Biochemist: This site on bacterial shikimate kinase mixes greasy helical faces with polar side chains and exposed backbone. How does a minibinder cover the one while satisfying the other?

The target is MHIVLGAPGPGKSTVIALVASQLPQWVVLDWDALMKPAGLLAGADIPSTPSTWTTYAALVRTMVESVGPDRVVLFGVQTPDEMVDWPEATWTLLDCADDERQRRLEKRGEHAPGIVEAIEDAATYRRLGIFTIDGTTLTPAQVARNVIERVQSLG

The starting binder is MREKAKKFIESYFRWNGKYTKSSNEQLEKLEDAIDDEFIEALKELIEVVEKENKSKKKKKKKK

Structural biologist: The structures and binding changes here all come from prediction, not the lab. Each variant is built on, and compared with, the best design so far, the incumbent.

Biochemist: How does E52N with K63Y look for binding?

Structural biologist: Unremarkable, with predicted binding about unchanged, so neither is kept. In binder helix 3, N52 retains glutamate's hydrogen bond to target S51 but no longer touches T49. Y63, in the tail, finds no steady partner.

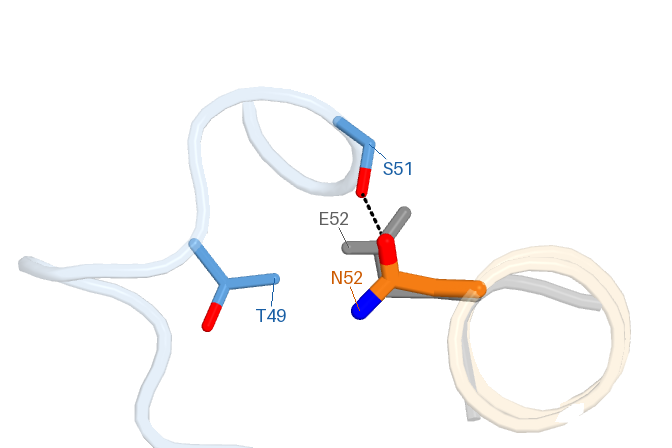
E52N by target T49 and S51, with the old side chain gray, the new orange and target residues blue, as in all close-ups. Throughout, dashed lines are the polar contacts of just the one model drawn; some don't hold up in repeat predictions, and the text doesn't count them.

Biochemist: What is the net effect of A41F with L42I?

Structural biologist: A predicted net loss. In helix 3, F41 adds target A58 to alanine's partners, L59 and T62, while I42 holds target L41 but gives up L59. Binder N16 also loses target A33. Either bulk or branching could be responsible.

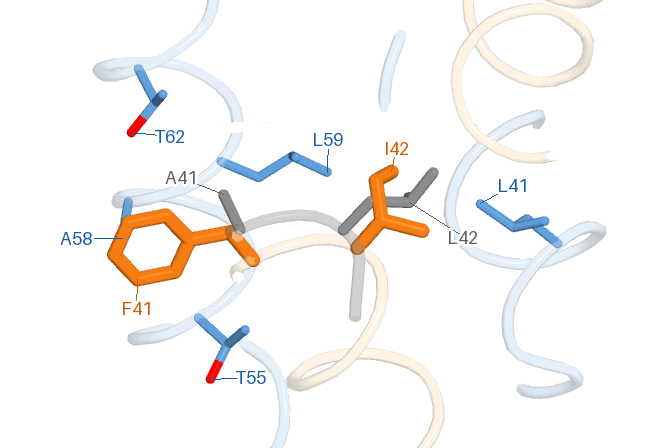
A41F and L42I with target L41, A58, L59 and T62.

Biochemist: Should I prioritize W15Y, T20S, L27K and V48E together?

Structural biologist: Yes; predicted binding rises, and this becomes the incumbent. Y15 in helix 1 keeps target L40 and adds K36. E48 in helix 3 keeps target T52 but drops T55, at a polar edge that may suit glutamate. Positions 20 and 27 make no steady contact, before or after. No single substitution can claim the gain.

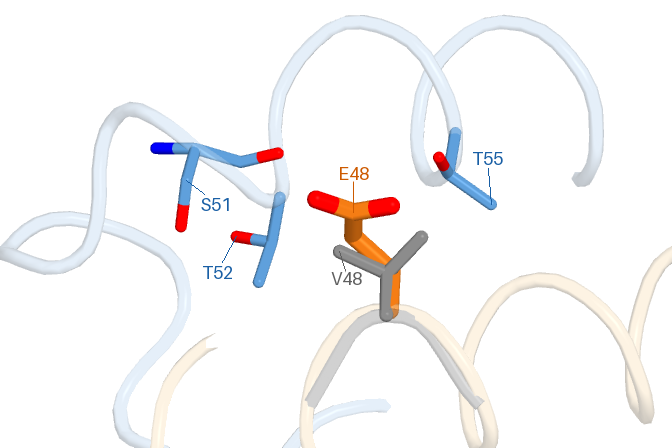
V48E with target S51, T52 and T55.

Biochemist: Is the effect of A33Q with L45V positive, negative or null?

Structural biologist: Strongly negative in prediction, with no reliable binding arrangement. The incumbent's A33, in helix 2, sits against target S66 and V67, and its L45, in helix 3, spans target A38, A42, T55 and Y56. Glutamine may crowd the first spot, or valine underfill the second.

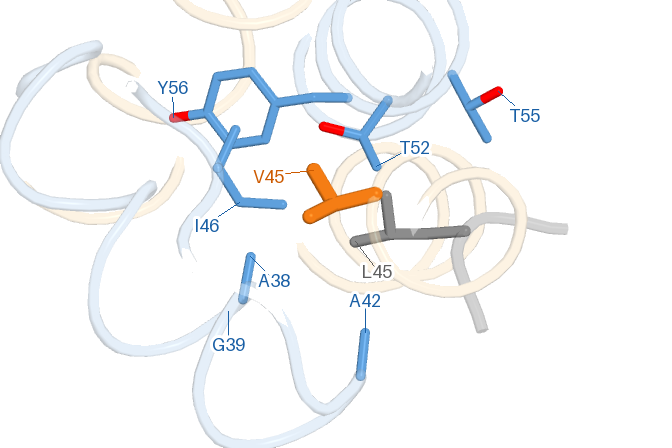
L45V laid onto the earlier pose, with target A38, A42, T55 and Y56.

Biochemist: Rate K29N with E44D.

Structural biologist: Neutral, most likely, in the model; the incumbent stays. In helix 2, N29 trades lysine's packing on target Q25 and V27 for backbone hydrogen bonds to P24 and W26, apparently an even exchange. Either acid at 44 only grazes target T55.

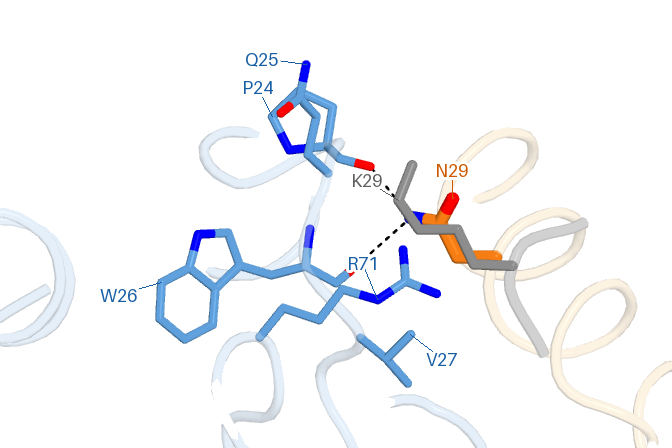
K29N with target P24, Q25, W26 and V27.

Biochemist: Briefly: E37S with F38L, and binding?

Structural biologist: No real predicted effect, so neither carries forward. In helix 3, position 37 still just brushes target T62. L38 keeps target M63 and adds T62, suggesting that no aromatic ring is needed there.

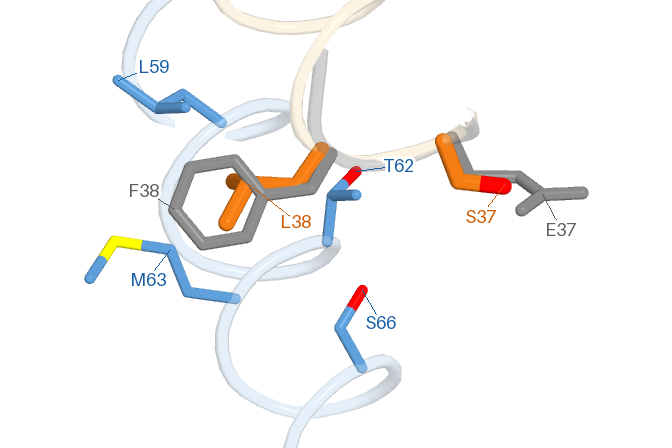
F38L and E37S with target L59, T62 and M63.

Biochemist: How does L45G with E48H look?

Structural biologist: Very poor; predicted binding deteriorates until the binder cannot be confidently placed. Glycine removes L45's hydrophobic side chain and tends to loosen helices, while histidine replaces the glutamate against target T52. I suspect the leucine's loss, but it isn't isolated.

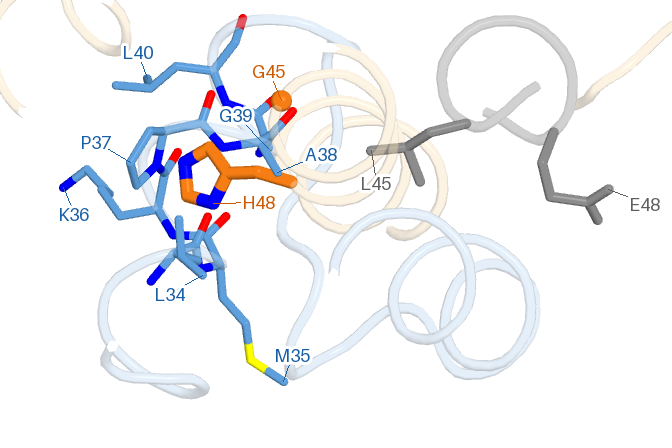
L45G and E48H laid onto the earlier pose, with target P37, A38 and G39.

Biochemist: What is the net effect of E25R with D35A?

Structural biologist: A large predicted loss, with no trustworthy pose. Arginine reverses the charge of a helix 2 residue lying on target P24. Alanine cannot make the hydrogen bond from loop residue D35 to target S66. Either could matter.

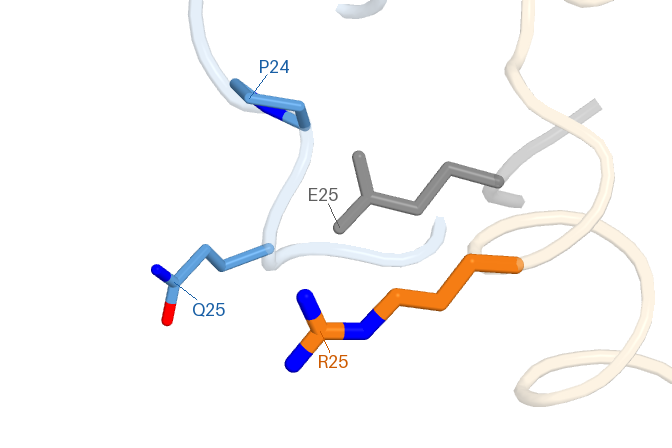
E25R laid onto the earlier pose, with target P24 and Q25.

Biochemist: Should I prioritize N16H, A33M, A41V and E48P together?

Structural biologist: No; predicted binding falls steeply, and the placement is uncertain. N16 in helix 1 only skims the target, but both alanines pack against it, so larger replacements may not fit. Proline at 48 could also disrupt helix 3.

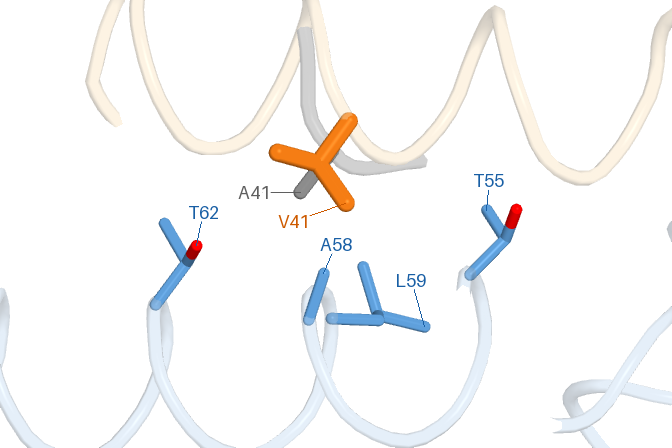
A41V with target T55, A58, L59 and T62.

Biochemist: Is E25L with D35E positive, negative or null?

Structural biologist: Negative, by prediction. L25 slips almost off target P24, and E35 loses the bond to target S66. Keeping the charge doesn't preserve that bond, so aspartate's shorter reach may matter.

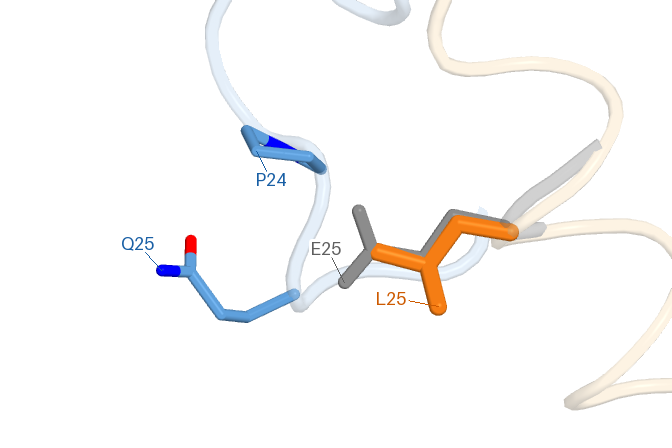
E25L with target P24 and Q25.

Biochemist: Rate K18L with K56G.

Structural biologist: Beneficial, most likely, in the model, and this is the new incumbent. In the loop after helix 1, K18's hydrogen bond to target S13 gives way to L18 packing on target I16 and A17. Position 56 in the tail has no steady contact either way. Covering that nonpolar patch plausibly helps, though the substitutions come as a pair.

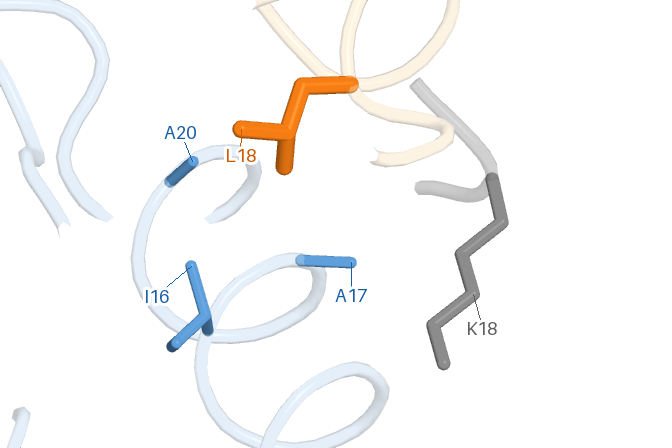
K18L, with the old binder laid onto the new pose, by target I16, A17 and A20.

Biochemist: Briefly: Y15F, N16H, K29R and E37P?

Structural biologist: They impair predicted binding. F15 leaves target L40 for A33. H16 swaps a backbone bond to target A33 for a bond to D30, and R29 bonds to the backbone of target Q25, V67, G68 and R71. P37 still hardly meets the target but may strain helix 3. Extra hydrogen bonds are no guarantee.

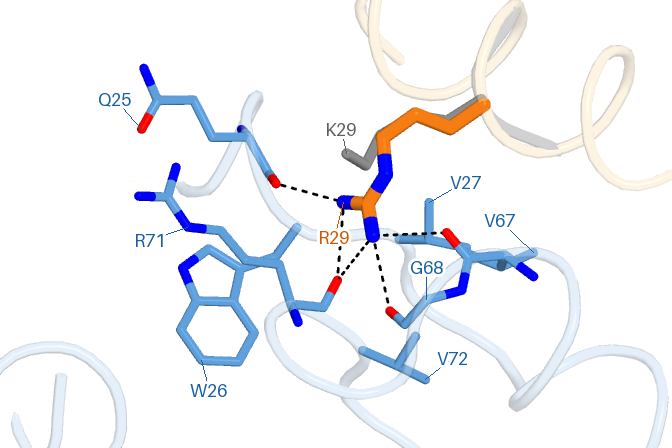
K29R with target Q25, V27, V67, G68 and R71.

Biochemist: How does E44P with E52K look?

Structural biologist: Very poor; predicted binding drops sharply. K52 loses glutamate's bond to target S51 and most of its contact with T49. P44 remains peripheral, but proline in mid-helix could distort the neighboring residues that do pack.

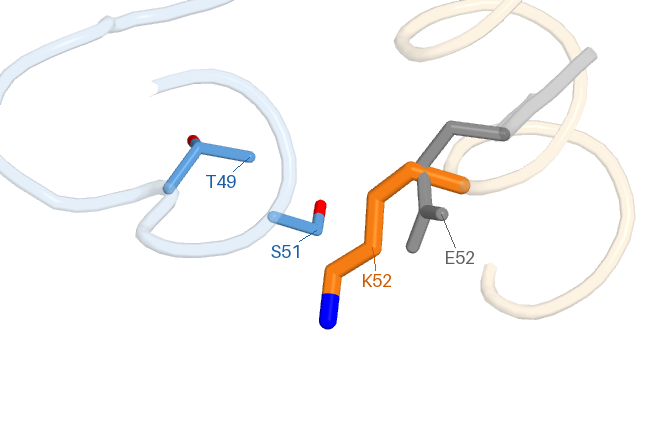
E52K with target T49 and S51.

Biochemist: What is the net effect of K21Y, E25Y, E48D and V49A?

Structural biologist: A predicted net loss. In helix 2, Y21 exchanges a backbone bond to target S21 for packing on A17 and S21, while Y25 stays on target Q25. D48 gains a bond to target T55 but leaves S51 and T52. A49 keeps target A42 but loses G43 and A44. Thinner coverage by helix 3 may be the cost.

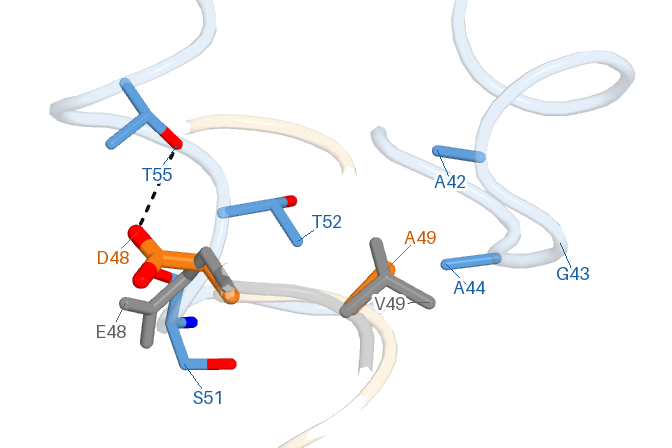
V49A and E48D with target A42, G43, A44, S51, T52 and T55.

Biochemist: Should I prioritize F8L with K29T?

Structural biologist: No; predicted binding falls a long way. In helix 1, F8 bridges target L34, P37 and A38 on one side and L59 and M63 on the other. Leucine reaches only the first group. T29 keeps lysine's contact with target V27, so the missing ring is the likelier cause.

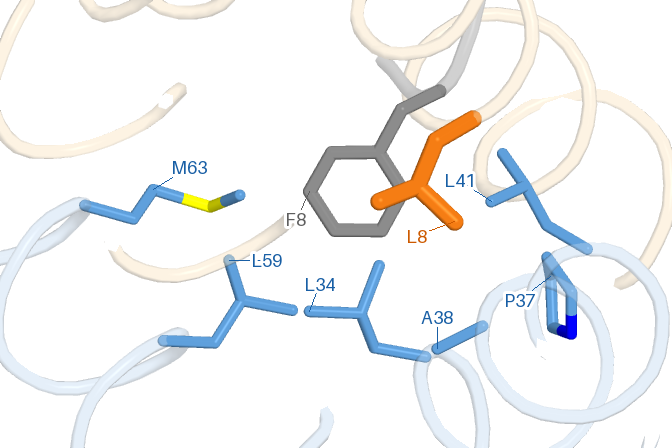
F8L with target L34, P37, A38, L59 and M63.

Biochemist: Is the combination of K4V, F8Y, E25F and E44H positive, negative or null?

Structural biologist: Negative, as modelled. Y8 hydrogen-bonds to the backbone of target L34 and adds L41 but loses M63; its hydroxyl may sit awkwardly in so greasy a pocket. V4 in helix 1 still meets target L41, F25 still meets Q25, and H44 remains marginal, so blame is uncertain.

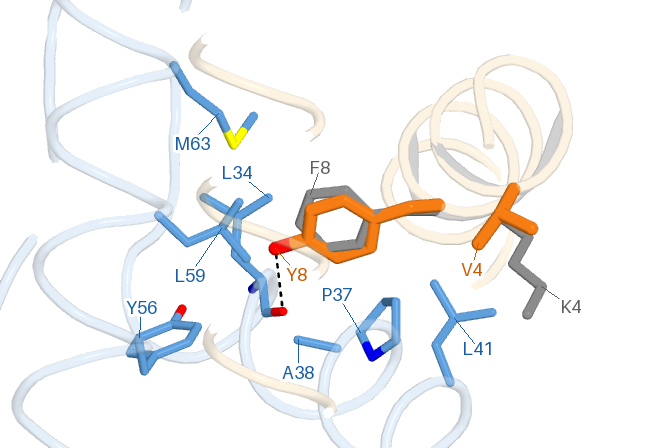
F8Y and K4V with target L34, P37, L41, L59 and M63.

Biochemist: Rate E25I with F38M.

Structural biologist: Beneficial, most likely, by prediction, and both are kept. I25 packs on target P24 where glutamate lay on Q25, and M38 keeps phenylalanine's contact with target M63. Binder S20 and S22 settle against target S21, although N16 lets go of target A33. Isoleucine suits a proline ring, but these contacts don't show which substitution helps.

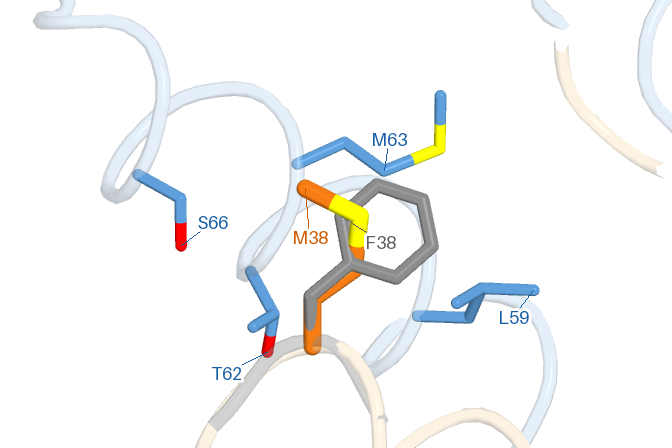
F38M with target L59, T62 and M63.

Biochemist: Which design is best overall?

Structural biologist: That last one, with a confidently modelled interface and far better predicted binding than the start. It carries W15Y, K18L, T20S, E25I, L27K, F38M, V48E and K56G.

Its sequence is MREKAKKFIESYFRYNGLYSKSSNIQKEKLEDAIDDEMIEALKELIEEVEKENKSGKKKKKKK

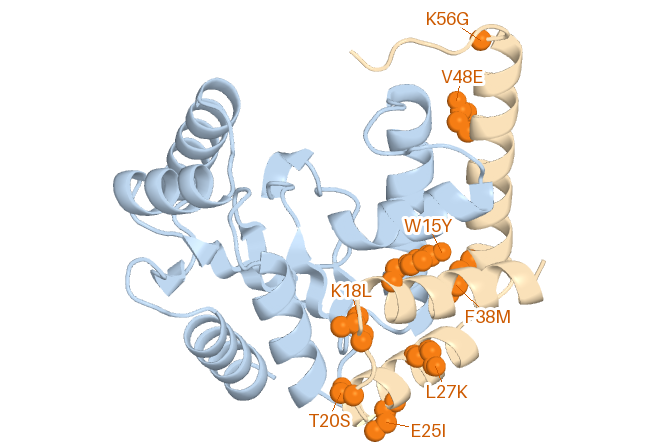
The final complex, target pale blue and binder pale orange, with side chains that differ from the start as orange spheres.

Biochemist: So what does this target want from a binder?

Structural biologist: The predictions favor a hydrophobic center: binder F8 reaching across to target L59 and M63, L42 on target L41 and L59, and L45 and V49 around target A42. Binder positions 33 and 41 appear best left as alanine, while 38 accepts several hydrophobic shapes. The best design also puts nonpolar side chains at 18 and 25, against target A17 and P24, and tyrosine at 15, against target L40.

Around that center, they favor well-placed hydrogen bonds: binder Y12 and Q26 to the backbone around target V28, D35 to target S66, and glutamate or asparagine at 52 to target S51. They argue against shrinking 8, 45 or 49, enlarging the two alanines, replacing D35, or putting proline in helix 3. Since every variant combines substitutions, these single-position preferences remain inferences.